A histidine in a loop of the target, an Inovirus Gp2 family protein from Shewanella, lay where the binder's first and third helices met its surface. Beside it stood an arginine, and the site extended to a phenylalanine, a tyrosine and another arginine.

The target sequence was: MHITHADFFHYAGQDWKINNKSSGCYLNILNSLFKLIISYQQQHYRLLAIRYDLHQASSVDSNKRMTVFFRRLNKQLNAKYQGIDMRYAWVREQATANAPHYHILLLLNGQTVRHPHNISMICTKIWQEMSGSIFFPENLYYLVSRSDVRRLAQLIYRVSYFAKGKDKENRPEQTKNFSCSRCELKN

The starting design, a 68-residue minibinder, was: MTDDDRQVLRLARRALRSDDPEVRAAAREFLERFGEDVSRLNPDTDETARALTAFLRALLRNYPEAYR

In silico complex, binder last:
Amino acid sequence: MHITHADFFHYAGQDWKINNKSSGCYLNILNSLFKLIISYQQQHYRLLAIRYDLHQASSVDSNKRMTVFFRRLNKQLNAKYQGIDMRYAWVREQATANAPHYHILLLLNGQTVRHPHNISMICTKIWQEMSGSIFFPENLYYLVSRSDVRRLAQLIYRVSYFAKGKDKENRPEQTKNFSCSRCELKN
Amino acid sequence: MTDDDRQVLRLARRALRSDDPEVRAAAREFLERFGEDVSRLNPDTDETARALTAFLRALLRNYPEAYR
């Protein structure tokens, strides 16, 4: 796996500042995150991006709970909202003495939902029903219009931290440390 | 004003009647900022994002177990 220690990442003809101050960033994760965000903006004028941290009790080594969480979330969001078009990314991290935890990113249609409050209540209920603990980071969300390059740069800088090298390799063999929704870039 | 804007304001007004004084204080602070002029509730701004995040953290009480 290739890591960059550069302060900028080149994507789609432009250099983007990334949060690379600690252990560098995995290039494959950066490329996937950029593809996810840029493709979303090509399909929707307004992007609501929300960050949650999902913690769980010890001894759960597989990532199957992420599959269940996002399946339940997607079902409930599509039942509540028309055209929300949820996409996601997650990274798994585990410090030596702790249970694994997940940083997740949701991308939602910001023309359908502008505030994170209902999304946050739904995520909390689902994860707590799965015996987890959810935490809300201080910069919970970004609402980004397609023309707002400054806000997009802020979101990208924030999310690039998902790609940091620290704590991602403490995992069972063949267990992923990253996943995201499939996306396709179009012009 | 969107339906989402109205919903978050309604949620804050209900939280004024919470049994939890921390929740009541967070709701009061949020409504002092946005309750009389809904045009100030602009989710595109850092001010609104910070205020809404603080309100939701108090209301939903989903801090790490170390905070409990």

All structures and outcomes here came from computer prediction, and none was confirmed by experiment. Each variant was built on the current lead, initially the starting design, and compared with it.

The first variant combined D5->K, P43->A and T45->I. Binder D5 had formed a salt bridge with target R114 and a hydrogen bond to the loop histidine, H115. P43 had rested against target R114, H115, Y141 and L143, and T45 had grazed R151. The predicted loss was large, and no reliable bound structure emerged. A lysine facing R114 may have been repelled, though its effect was not isolated.

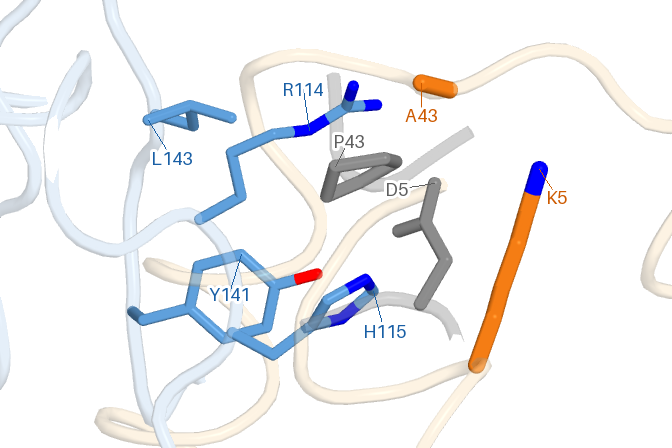
P43->A and D5->K are overlaid on the earlier pose, with old side chains gray, new ones orange, and target R114, H115, Y141 and L143 blue. Here and below, any dashes link polar atoms that lie close in one sampled model; a bond that most other predictions lack is treated as absent in the text.

P43->V altered the same proline, whose backbone also bonded to target Y141, while E65->P fell outside the interface. This variant ranked far lower and could not be placed with confidence. Both replacements of P43 were consistent with a loop that needed proline's rigidity, but neither was tested alone.

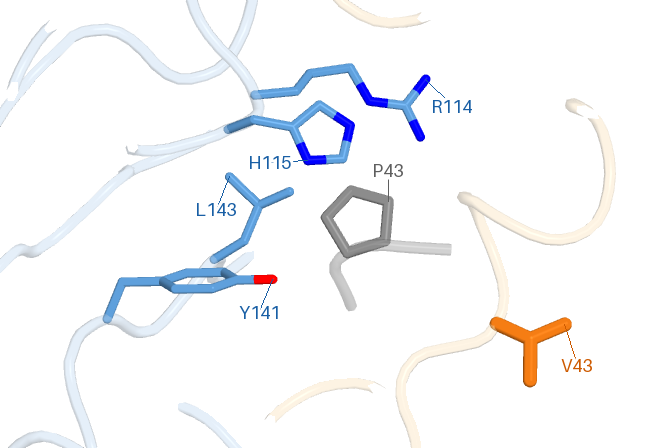
P43->V is overlaid on the earlier pose beside target R114, H115, Y141 and L143.

Next came D4->G and T53->N. Binder D4 had bonded to the backbone of target R114 and touched H115, while T53 had lain against target E138 and L140. The pair was predicted to destabilize the complex severely, leaving its geometry uncertain. Glycine could have frayed the first helix, and asparagine lacked threonine's methyl group for packing.

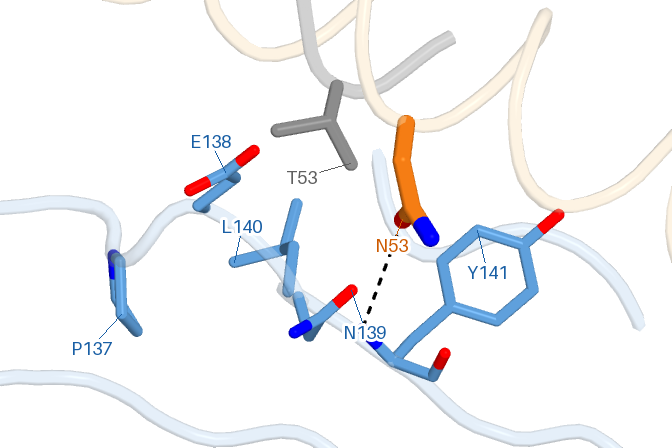
T53->N is shown with target residues P137 through Y141.

R57->M replaced an arginine that lay on target F136 and bonded to its backbone, and N62->W replaced a residue with no lasting contact. By the model, the result was much less likely to bind. No dependable pose was available, but methionine's inability to donate that hydrogen bond was one possible cause.

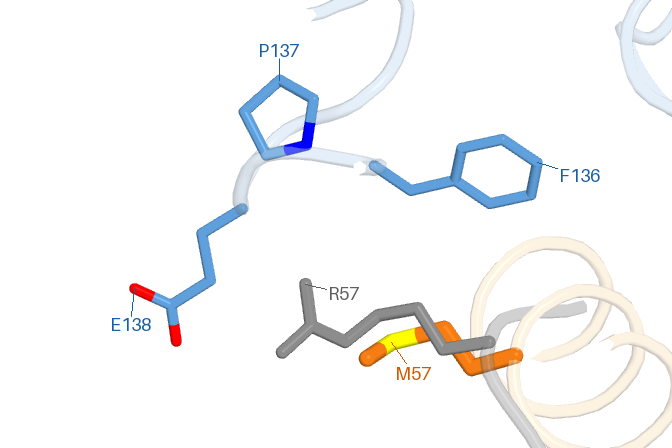
R57->M appears beside target F136, P137 and E138.

Another variant joined V8->Y and L56->F with the loop change T45->S. Binder V8 had nestled against target H115 and H117, L56 against P116, H117 and F136, and T45 had only brushed R151. A large predicted loss followed, with no settled placement. The aromatic rings may have been too bulky for the space around H117.

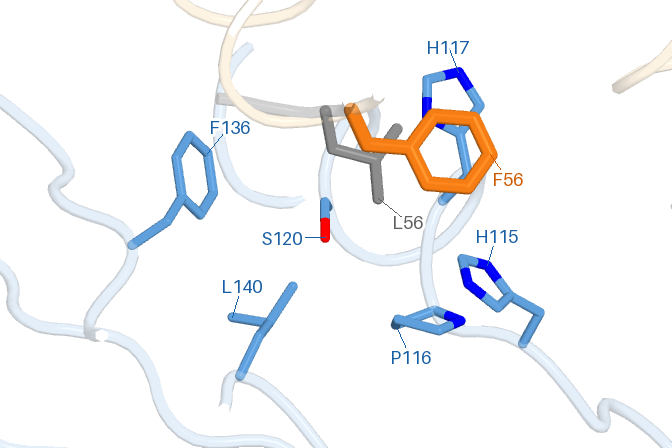
L56->F is shown among target H115, P116, H117, S120, F136 and L140.

N42->I, D46->V and L60->D were tried together. Binder N42 had skimmed target R114, D46 had paired with R151, and L60 had leaned on F136. The set was predicted to be highly damaging, and the binding mode became unclear. Removing a salt bridge and putting a carboxylate beside an aromatic ring were both plausible costs.

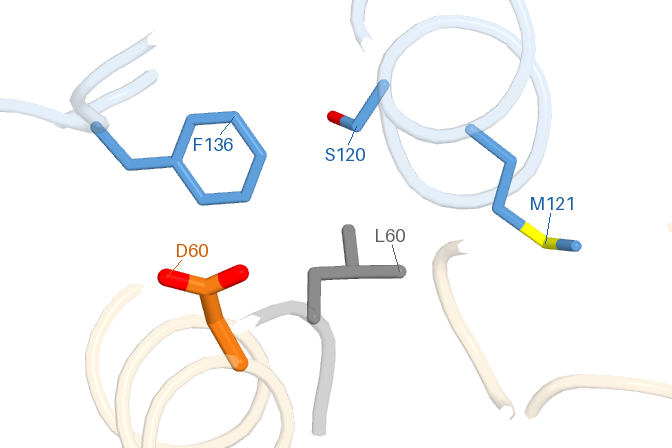
L60->D appears near target S120, M121 and F136.

D46->K and R57->Y changed the binder's salt bridge partner for target R151 and its hydrogen bond donor to the F136 backbone. The variant ranked far below the current lead, without a trustworthy structure. Lysine probably set like charges together, and tyrosine may have been a poor substitute for arginine's flexible reach.

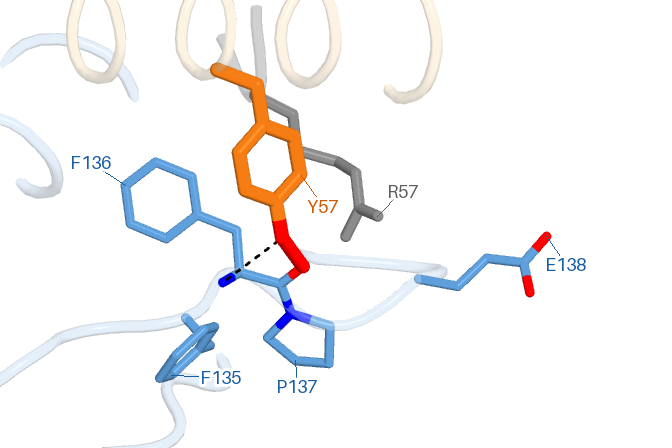
R57->Y is shown with target F135, F136, P137 and E138.

The next changes were T2->F, A49->L and L52->G. Binder T2 had touched target R114, A49 had faced Y141, and L52 had fitted among H115, P116 and Y141. Binding became far less likely, by the model, and no convincing arrangement was found. Glycine presumably left a cavity and weakened the third helix, while leucine at 49 may have crowded the tyrosine.

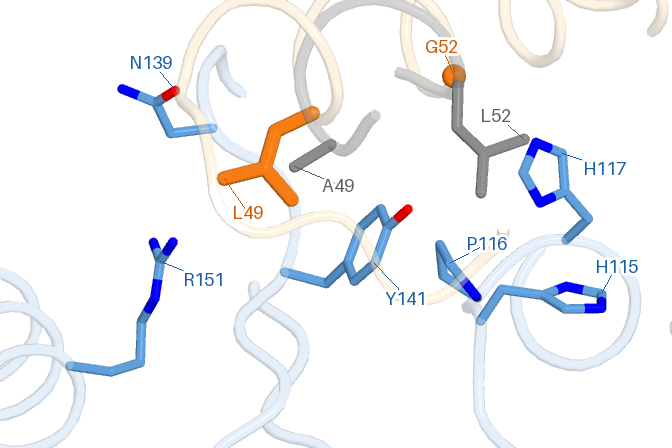
L52->G and A49->L are shown with target residues including H115, P116 and Y141.

L60->V shortened the side chain on target F136, and N62->I changed a position away from the target. This variant ranked lower. V60 still reached F136 and added target T124, while I62 stayed unengaged. Binder D4 gained target Y81 and N118, but Q7 lost its bond to N118, V8 left H115 and T2 left R114. These distant effects suggested that the binder had shifted unfavorably.

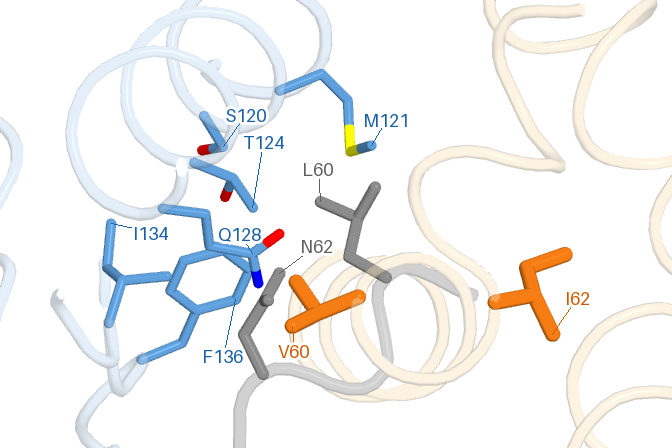
L60->V and N62->I appear with target residues including T124, I134 and F136.

Q7->R, V8->F and D46->E altered, respectively, a hydrogen bond to target N118, packing against H115 and H117, and the salt bridge to R151. The outcome was a predicted loss. Binder R7 sat near the like charge of target K80, F8 lay on H117 and M121, and E46 no longer held R151. Although binder D4 paired with K80, D5 lost its bridge to target R114. In this combination, keeping a negative charge at 46 was apparently insufficient.

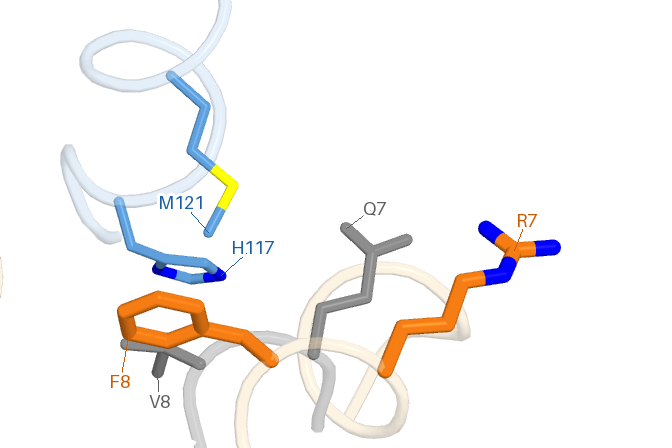
V8->F and Q7->R are shown near target H117 and M121, with the old binder overlaid on the new pose.

Q7->E changed the same partner of target N118, alongside Y67->L in the binder's unengaged tail. The pair was predicted to stabilize the complex and was carried forward as the current lead. E7 kept the hydrogen bond and also touched target H117. L67 made no steady contact, but binder L11 and Y63 reached target M121, and Y63 also met T124. An acid may have suited this basic neighborhood, although either change could have produced the gain.

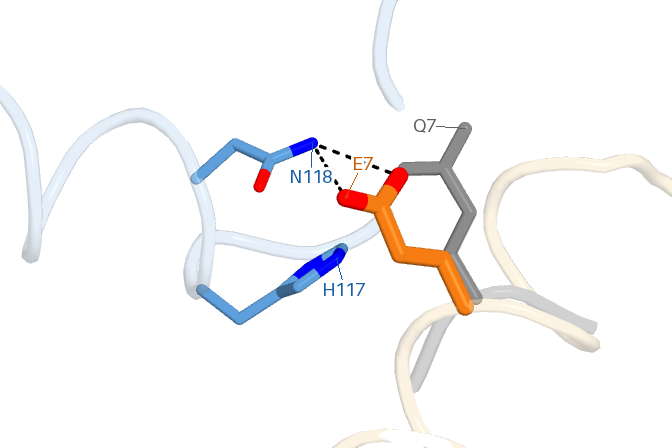
Q7->E is shown beside target H117 and N118.

A51->L and R68->E involved binder residues that had no persistent contact with the target. Together they were predicted to be damaging. Neither new side chain engaged it, yet the recent packing of binder L11 and Y63 around target M121 and T124 disappeared. Direct contacts did not explain why.

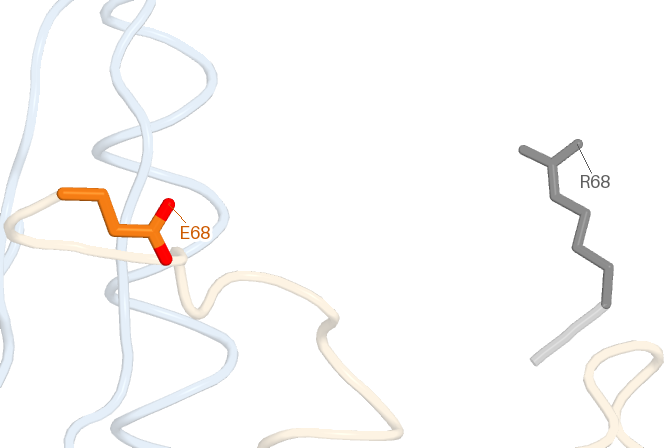
R68->E is shown with the old binder overlaid on the new pose and no target residue near enough to draw.

V38->I, T48->S and L60->Q followed. Binder V38 had been clear of the target, T48 had grazed Y141, and L60 now rested on S120 and F136. The variant ranked below the current lead. Q60 bonded to the backbone of target I134 and F136 and lay against F135 and F136, while I38 and S48 made only glancing contact. Binder D4, however, traded target R114 and H115 for Y81, which may have outweighed the new bonds.

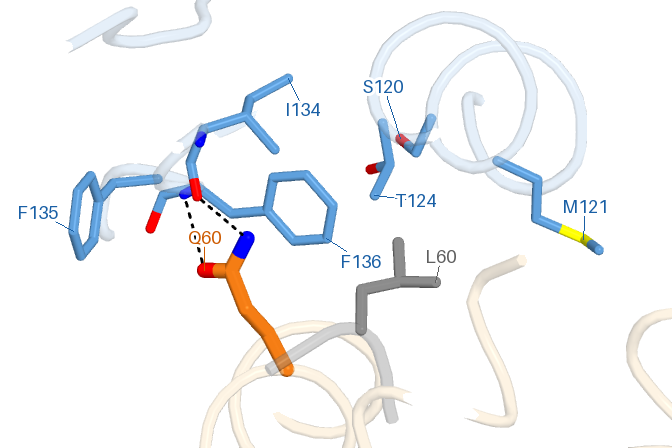
L60->Q appears with target S120, M121, T124, I134, F135 and F136.

E7->R and V8->F changed neighbors on the first helix, where E7 had contacted target H117 and N118, and V8 had contacted H115 and H117. They were predicted to destabilize the complex greatly, and the binder's position was unresolved. Both variants carrying R7 and F8 thus lost ground, suggesting trouble with positive charge, bulk or both.

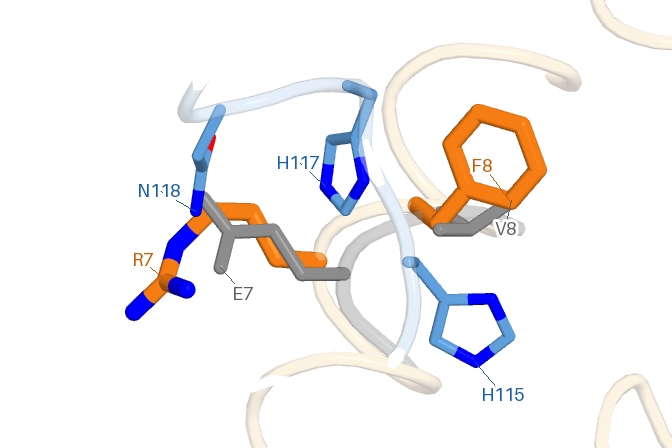
E7->R and V8->F are shown beside target H115, H117 and N118.

L41->G and T45->S were combined with L60->Q. Binder L41 had touched target H115, T45 had skimmed R151, and L60 had lain on S120 and F136. This brought a predicted gain, and the variant became the current lead. Q60 again bonded to the backbone of target I134 and F136, G41 gave up contact, and S45 stayed marginal. Binder D44 gained a salt bridge to target R114 and packing against L143, and L67 reached M121, while binder T2 and P43 left R114 and L11 left H117. Glycine may have let the loop rearrange. Since Q60 had also appeared in a lower-ranked variant, its bonds alone did not explain the result.

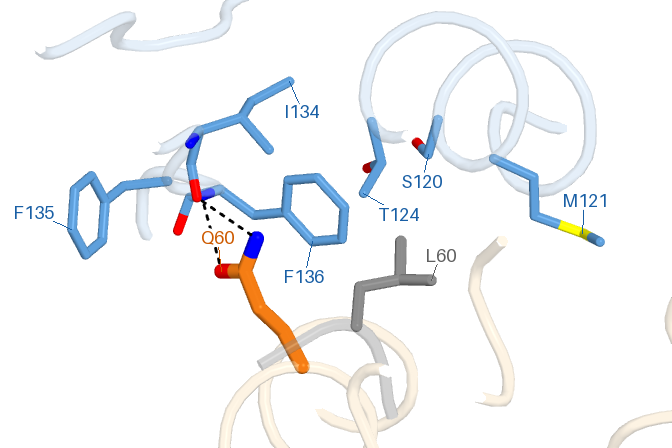
L60->Q is shown among target S120, M121, T124, I134, F135 and F136.

That design was the best overall and ranked far higher than the start, carrying Q7->E, L41->G, T45->S, L60->Q and Y67->L.

Its sequence was: MTDDDREVLRLARRALRSDDPEVRAAAREFLERFGEDVSRGNPDSDETARALTAFLRALQRNYPEALR

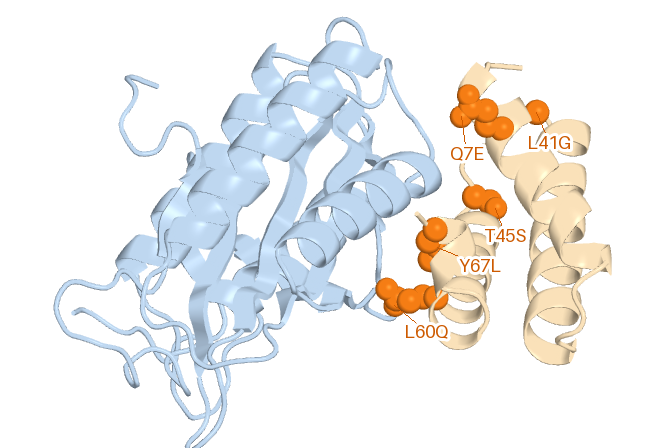
The final complex is shown with the target pale blue, the binder pale orange, and side chains that differ from the start as orange spheres.

The predictions favored acidic binder residues along the target's basic and polar surface: D4 and D5 at R114 and H115, E7 at N118, D44 at R114, and D46 at R151. Between them they favored compact or aliphatic side chains, with binder V8, L52 and L56 around target H115 to H117, A49 on Y141, and T53 on E138 and L140. Long hydrogen bond donors, R57 and Q60, suited the target backbone around F136, while binder L67 covered M121 and F136 and R68 bonded to Q128. The predictions disfavored variants with positive charge at binder positions 5, 7 or 46, aromatic rings at 8 or 56, glycine at 4 or 52, aspartate or valine at 60, or replacement of P43 or R57. Because every variant combined changes, each of these preferences remained an inference.